User: A loop methionine stands out beside a helical patch on our target, a transglycosylase SLT domain-containing protein from Sneathiella.

Target sequence: MIIQDLRELIVRPTLDALGMGGVTAENLVLGTGLVETGFRHLRQIRGPAIGFYQCEPATYRDILRYLERRPDLSARIAPLIAGEGMPDVSQLVWNLKFATAICRLHYWRKPGAIPDNIAGQAAYWKTHYNTALGRGTVEKYISCARPLTEGNYR

Starting minibinder: MTKEEMIERVRKALGMTKKEAGTFLYILLVAKGLDPNYEYTEEEFEKILAELKRFYEEAANGLR

A model of the two together, with the target as the first chain:
Amino acid sequence: MIIQDLRELIVRPTLDALGMGGVTAENLVLGTGLVETGFRHLRQIRGPAIGFYQCEPATYRDILRYLERRPDLSARIAPLIAGEGMPDVSQLVWNLKFATAICRLHYWRKPGAIPDNIAGQAAYWKTHYNTALGRGTVEKYISCARPLTEGNYR
Amino acid sequence: MTKEEMIERVRKALGMTKKEAGTFLYILLVAKGLDPNYEYTEEEFEKILAELKRFYEEAANGLR
Repeated sequence: MIIQDLRELIVRPTLDALGMGGVTAENLVLGTGLVETGFRHLRQIRGPAIGFYQCEPATYRDILRYLERRPDLSARIAPLIAGEGMPDVSQLVWNLKFATAICRLHYWRKPGAIPDNIAGQAAYWKTHYNTALGRGTVEKYISCARPLTEGNYR
Repeated sequence: MTKEEMIERVRKALGMTKKEAGTFLYILLVAKGLDPNYEYTEEEFEKILAELKRFYEEAANGLR
């Protein structure tokens, strides 16, 4: 249940606003949140990553460098940002739509199509998001993201 | 200059909403390694604004 609410209320609308949607992309983003935090906590116990998707500040700055060269995408993000003023990095902690957009943009910049199955997406996440230096494993991703293949109970 | 003053200058210069202006300004400042919370002088801000205009105008032409 909570996974389907996250998909319908947060992930799908966010990805559609970016023009980067579809069920395959929704599954990757949901799977990432599930393996990184289970959507249960906002801060890494050790290290600088923050939010449900565990985005590191250096990654965030690299994504903003990309957005500087893409004012079309920057305009699509603006409605997802809270408030009328200049945002700050703290929105990765408490603005789930903004955090979701940053997560999707991280993958958007990576080569190759998003795989259409959980095992392929686990490898895609490990390569592009968690990376060789990260502590996560393909097996952990598959275990945490299994509810996406079994429908959206819970 | 305050953040609000800078945002208003971007809003007027590019003819966009306040939210868009704040977003574009934030992205440019962070991308350049500049502090988005710093109160830039008029002279410093004019350079920032010129850069933002250039990116916006170039992208609009390239996207069309």

How are candidates judged?

Expert: Structures and binding changes alike are computed, not measured. Each candidate is compared with the parent sequence, the best design so far.

User: Binder F24, in helix 2, rests on target P71, S74 and A75. Does F24M bind better?

Expert: No, predicted binding is far worse, with no reliable placement on the target. A flexible methionine probably cannot replace the ring's broad face.

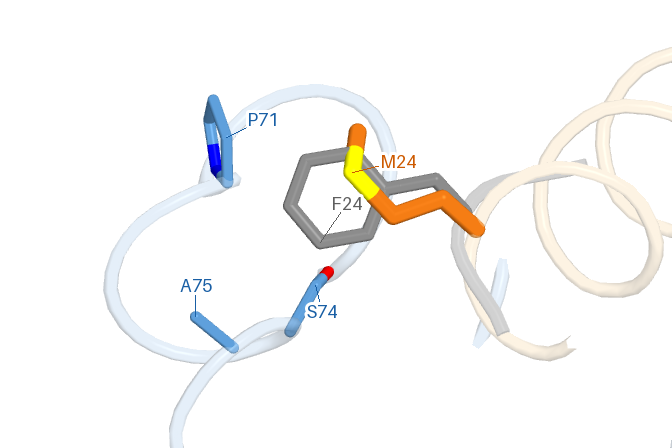
F24M overlaid on the parent pose, old side chain gray, new orange, and target P71, S74 and A75 blue. In every panel, a dashed line is a polar contact in that particular model; the discussion ignores those that don't recur across predictions.

User: Binder K32 forms a salt bridge with target E68. How would you classify K32N?

Expert: Strongly affinity-reducing in the prediction, which finds no convincing complex. Asparagine is short and neutral, so losing the charge pair is the likely cause.

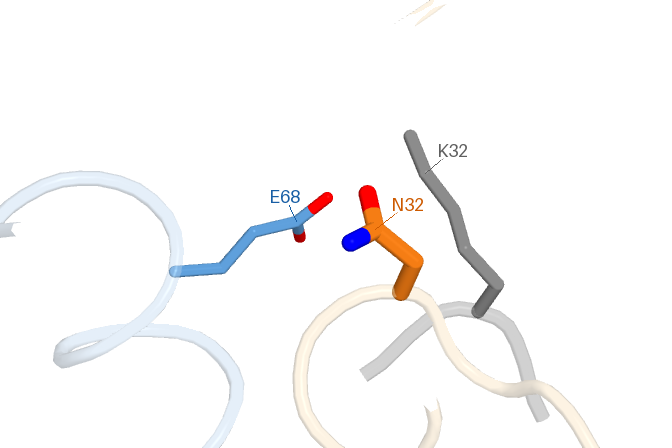
K32N on the parent pose, beside target E68.

User: Binder K19 touches target A78 and hydrogen-bonds to the I81 and G83 backbone; binder loop residue G33 has no stable contact. Would K19H with G33W mature affinity?

Expert: No, predicted affinity erodes sharply, and the docking becomes uncertain. Histidine may not reach that backbone, or the binder's loop may need glycine's flexibility.

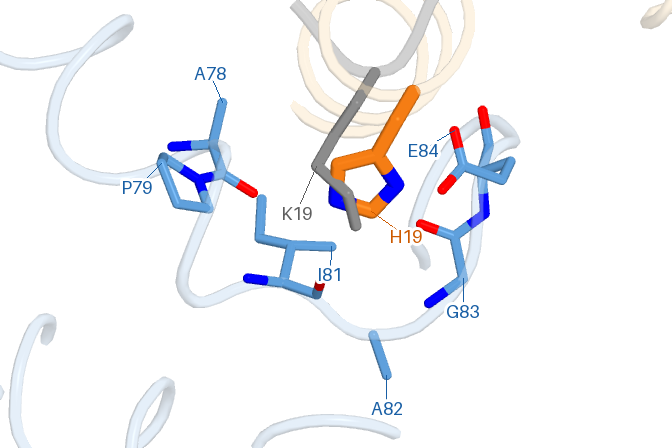
K19H on the parent pose, near target A78, I81 and G83.

User: Binder T23 sits against target A78 and I81. Does T23V cost us anything?

Expert: No, it gains predicted binding and joins the parent sequence. Valine keeps both contacts, although binder K19 leaves target A78 and binder F24 leaves target P71. Trading a hydroxyl for a methyl probably suits this nonpolar patch.

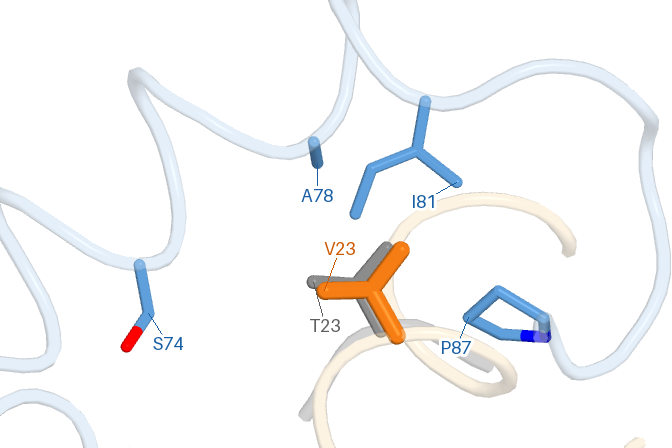
T23V with target A78 and I81.

User: Binder V23 now covers that patch, while binder A31 touches target R65 and E68, its backbone hydrogen-bonding to R65. Is binding better with V23Y and A31Q?

Expert: No, it is predicted to be much worse. No dependable pose emerges; either larger side chain could crowd the interface.

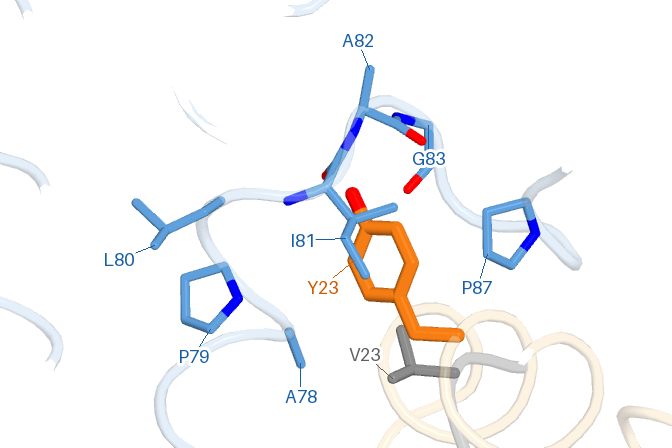
V23Y on the parent pose, near target A78 and I81.

User: Binder I27 nestles among target L64, L67, E68 and S74; binder A59, in helix 3, meets target P71. Classify I27N with A59Y.

Expert: Heavily affinity-reducing, as modelled, with no clear binding mode. Asparagine may bury a polar group among leucines, or tyrosine may not fit.

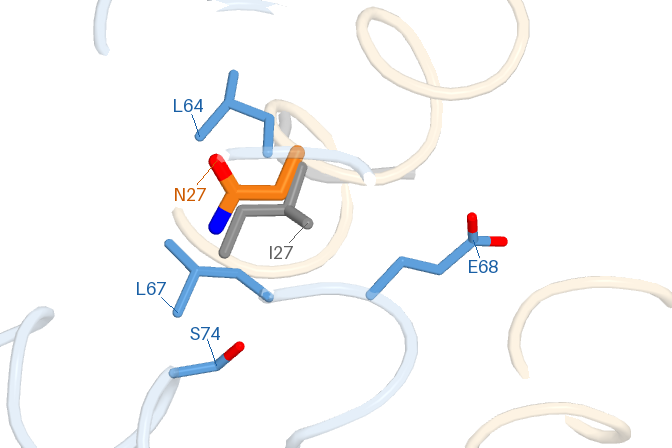
I27N on the parent pose, among target L64, L67, E68 and S74.

User: Binder Y26 contacts target Y60, L64, M86, P87 and D88, hydrogen-bonding to Y60 and the V89 backbone. Is Y26P affinity-maturing?

Expert: No, computed affinity falls steeply, and the binder cannot be placed reliably. Proline lacks both ring and hydroxyl, and probably distorts helix 2.

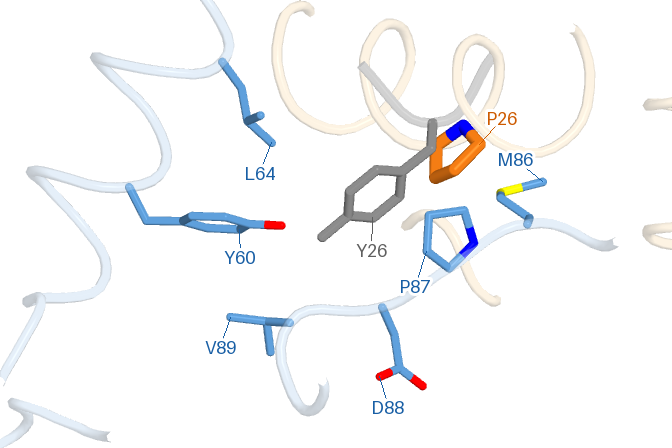
Y26P on the parent pose, near target Y60, M86 and V89.

User: Binder F24 currently lies on target S74 and A75. Does F24Y cost any binding?

Expert: No, predicted binding roughly holds, and the parent sequence keeps phenylalanine. Tyrosine touches the same residues, though binder I27 loses target S74. Given the methionine result, an aromatic ring seems to be what matters.

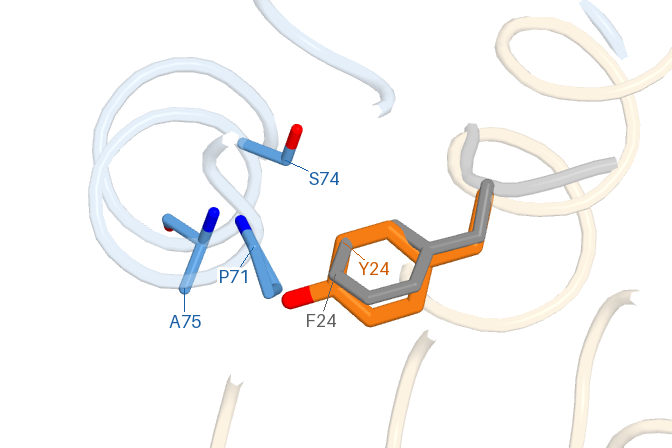
F24Y with target P71, S74 and A75.

User: Binder A31 adjoins target R65 and E68, and binder L63, in helix 3, grazes target D72. Does A31Q with L63W bind better?

Expert: No, far worse by prediction, without a trustworthy pose. Both candidates containing A31Q fare badly, suggesting limited room there, but it never appears alone.

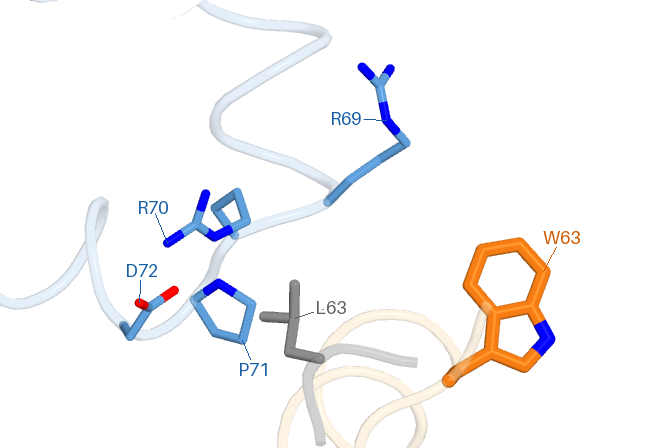
L63W on the parent pose, near target P71 and D72.

User: Binder E20, in helix 2, lacks a consistent contact; binder F55, in helix 3, leans on target E68. How do E20Q and F55I classify together?

Expert: Affinity-enhancing in the model, so both carry forward. I55 still meets target E68, and Q20 brushes target A75. Removing a negative charge might help near this site's acidic residues. The contacts do not explain the gain, however: target E68 loses binder L28 and gains a like-charged neighbor, binder E51.

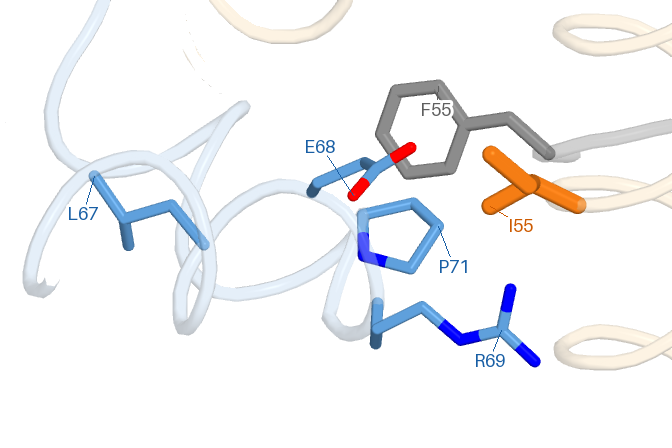
F55I with target E68 and P71.

User: Binder G22 skims target G85, M86 and P87, while binder K32 pairs with target E68. Would G22A with K32R mature affinity?

Expert: Yes, predicted affinity matures, and both enter the parent sequence. R32 keeps the salt bridge and adds packing against target E68; A22 adds a light touch on target E84. Binder K18 and K19 gain contact with E84, binder P36 meets target M86, and binder E51 no longer sits close to E68. Alanine may steady helix 2 while arginine covers more surface, but their contributions cannot be separated.

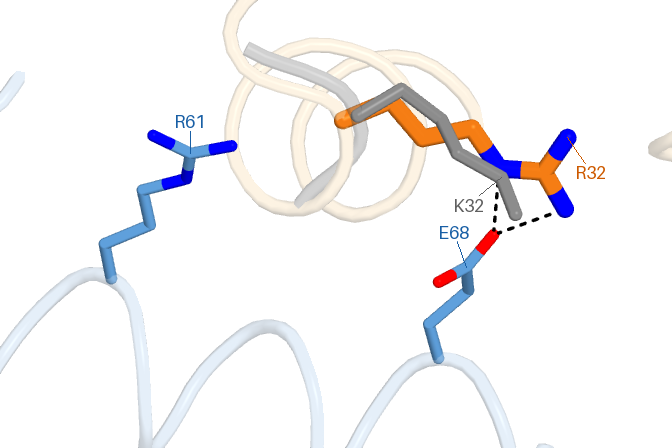
K32R with target R61 and E68.

User: Binder K18 touches target E84; binder K19 touches target I81, G83 and E84, retaining its backbone hydrogen bonds. Do K18R and K19I cost anything?

Expert: Yes, much predicted binding is lost. R18 hydrogen-bonds to the target's E84 backbone, but I19 touches only target A78. Isoleucine's side chain cannot donate hydrogen bonds, plausibly loosening the grip on that loop, though R18 may contribute.

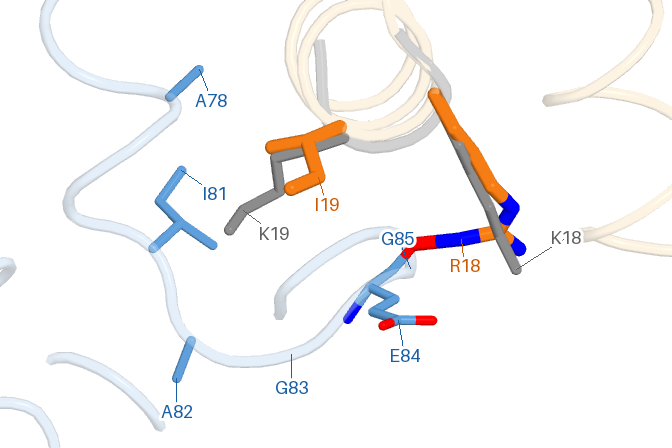
K18R and K19I with target A78, I81, G83 and E84.

User: Binder V30 meets target L64, and binder A59 meets target P71. Is binding better with V30Q and A59V?

Expert: No, it is expected to be far worse. Both contacts persist, and binder K18 loses target E84, which hardly explains so large a drop. Glutamine may be too polar beside leucine, or valine too bulky beside proline.

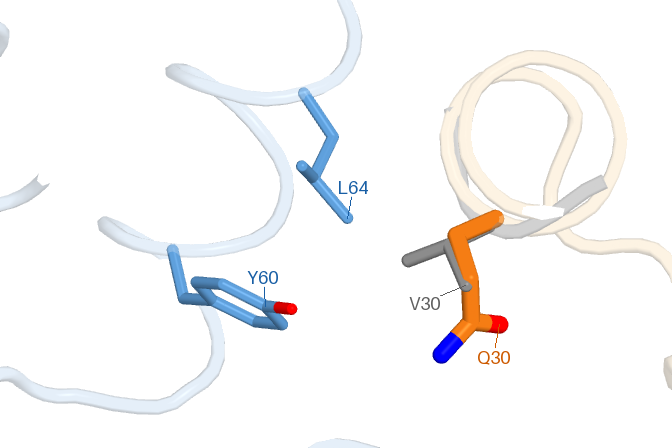
V30Q with target Y60 and L64.

User: Binder K18 rests on target E84, and binder V23 on target A78 and I81. Classify K18Q with V23A.

Expert: About neutral in predicted affinity, so the parent sequence stays. Q18 hydrogen-bonds to the target's E84 backbone, while A23 retains only target A78. Binder K19 loses its packing on the target loop, and binder V30 gains a backbone hydrogen bond to target R61. Gains and losses may cancel.

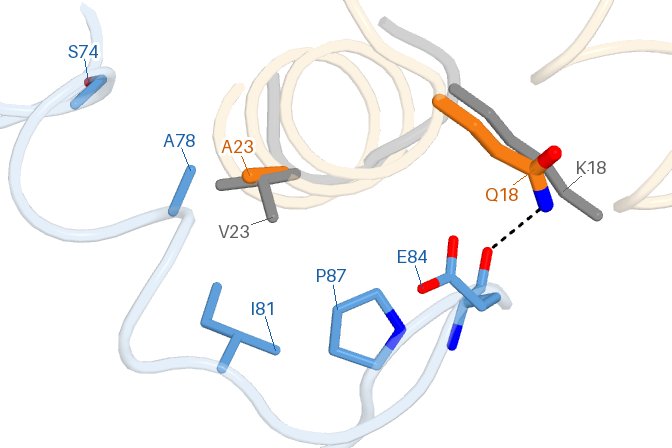
K18Q and V23A with target A78, I81 and E84.

User: Binder L25 lies against target M86, and binder V30 against target L64. Are L25K and V30R together affinity-maturing?

Expert: No, modelled affinity erodes severely, leaving no credible complex. Both put charges against hydrophobic side chains, where shedding water is probably costly.

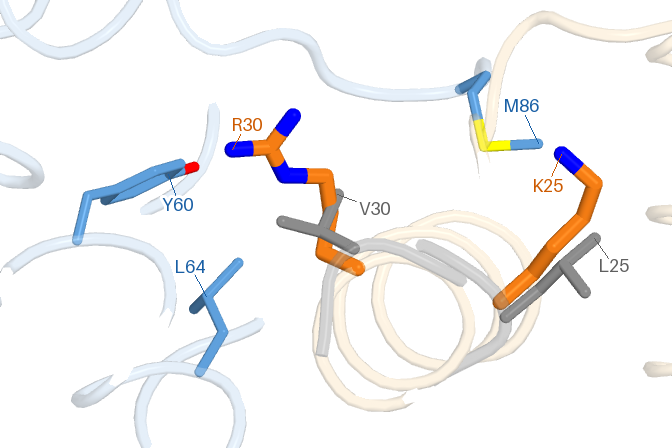
L25K and V30R on the parent pose, near target L64 and M86.

User: Binder I27 and V30 share target L64, with I27 also reaching target L67, E68 and S74. Does I27H with V30D cost us binding?

Expert: Yes, the predicted loss is large, and the binder's placement is unresolved. Polar or charged groups probably suit these leucines poorly, though either substitution could be responsible.

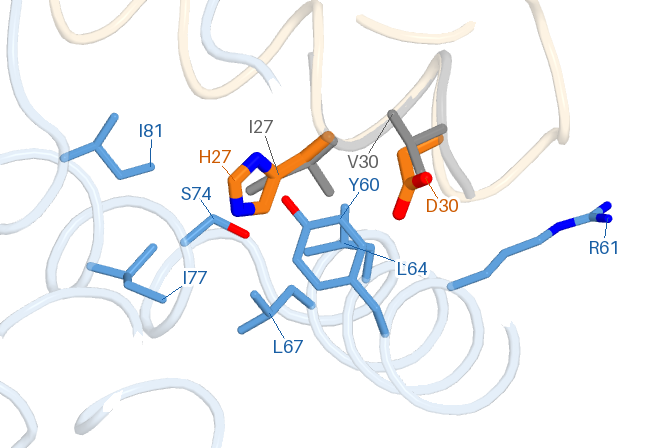
I27H and V30D on the parent pose, near target L64, L67 and S74.

User: Which design comes out best overall?

Expert: The one carrying E20Q, G22A, T23V, K32R and F55I. It has a confidently modelled interface and is predicted to bind far better than the start.

Final sequence: MTKEEMIERVRKALGMTKKQAAVFLYILLVARGLDPNYEYTEEEFEKILAELKRIYEEAANGLR

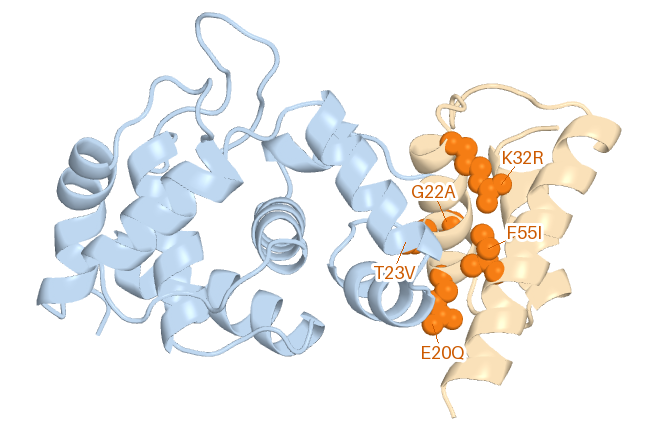
The final complex, target pale blue and binder pale orange, with side chains that differ from the start as orange spheres.

User: What does this target want from a binder?

Expert: The predictions favor a helix with a largely nonpolar face and lysine or arginine anchors on either side. Single substitutions give the clearest evidence: tyrosine at binder position 26, between target Y60 and the M86 loop; an aromatic ring at 24, over target S74 and A75; valine over threonine at 23, against target A78 and I81; and a positive charge at 32, facing target E68.

Paired substitutions suggest, less firmly, keeping binder K19 for the target's loop backbone, aliphatic side chains at 25, 27 and 30 for target M86, L64 and L67, and small residues at 31 and 59. Binder Q20 with I55, and A22 with R32, are favored as pairs. The predictions argue against proline at 26, removing either anchor, adding bulk at close contacts, and placing polar or charged groups on the hydrophobic face.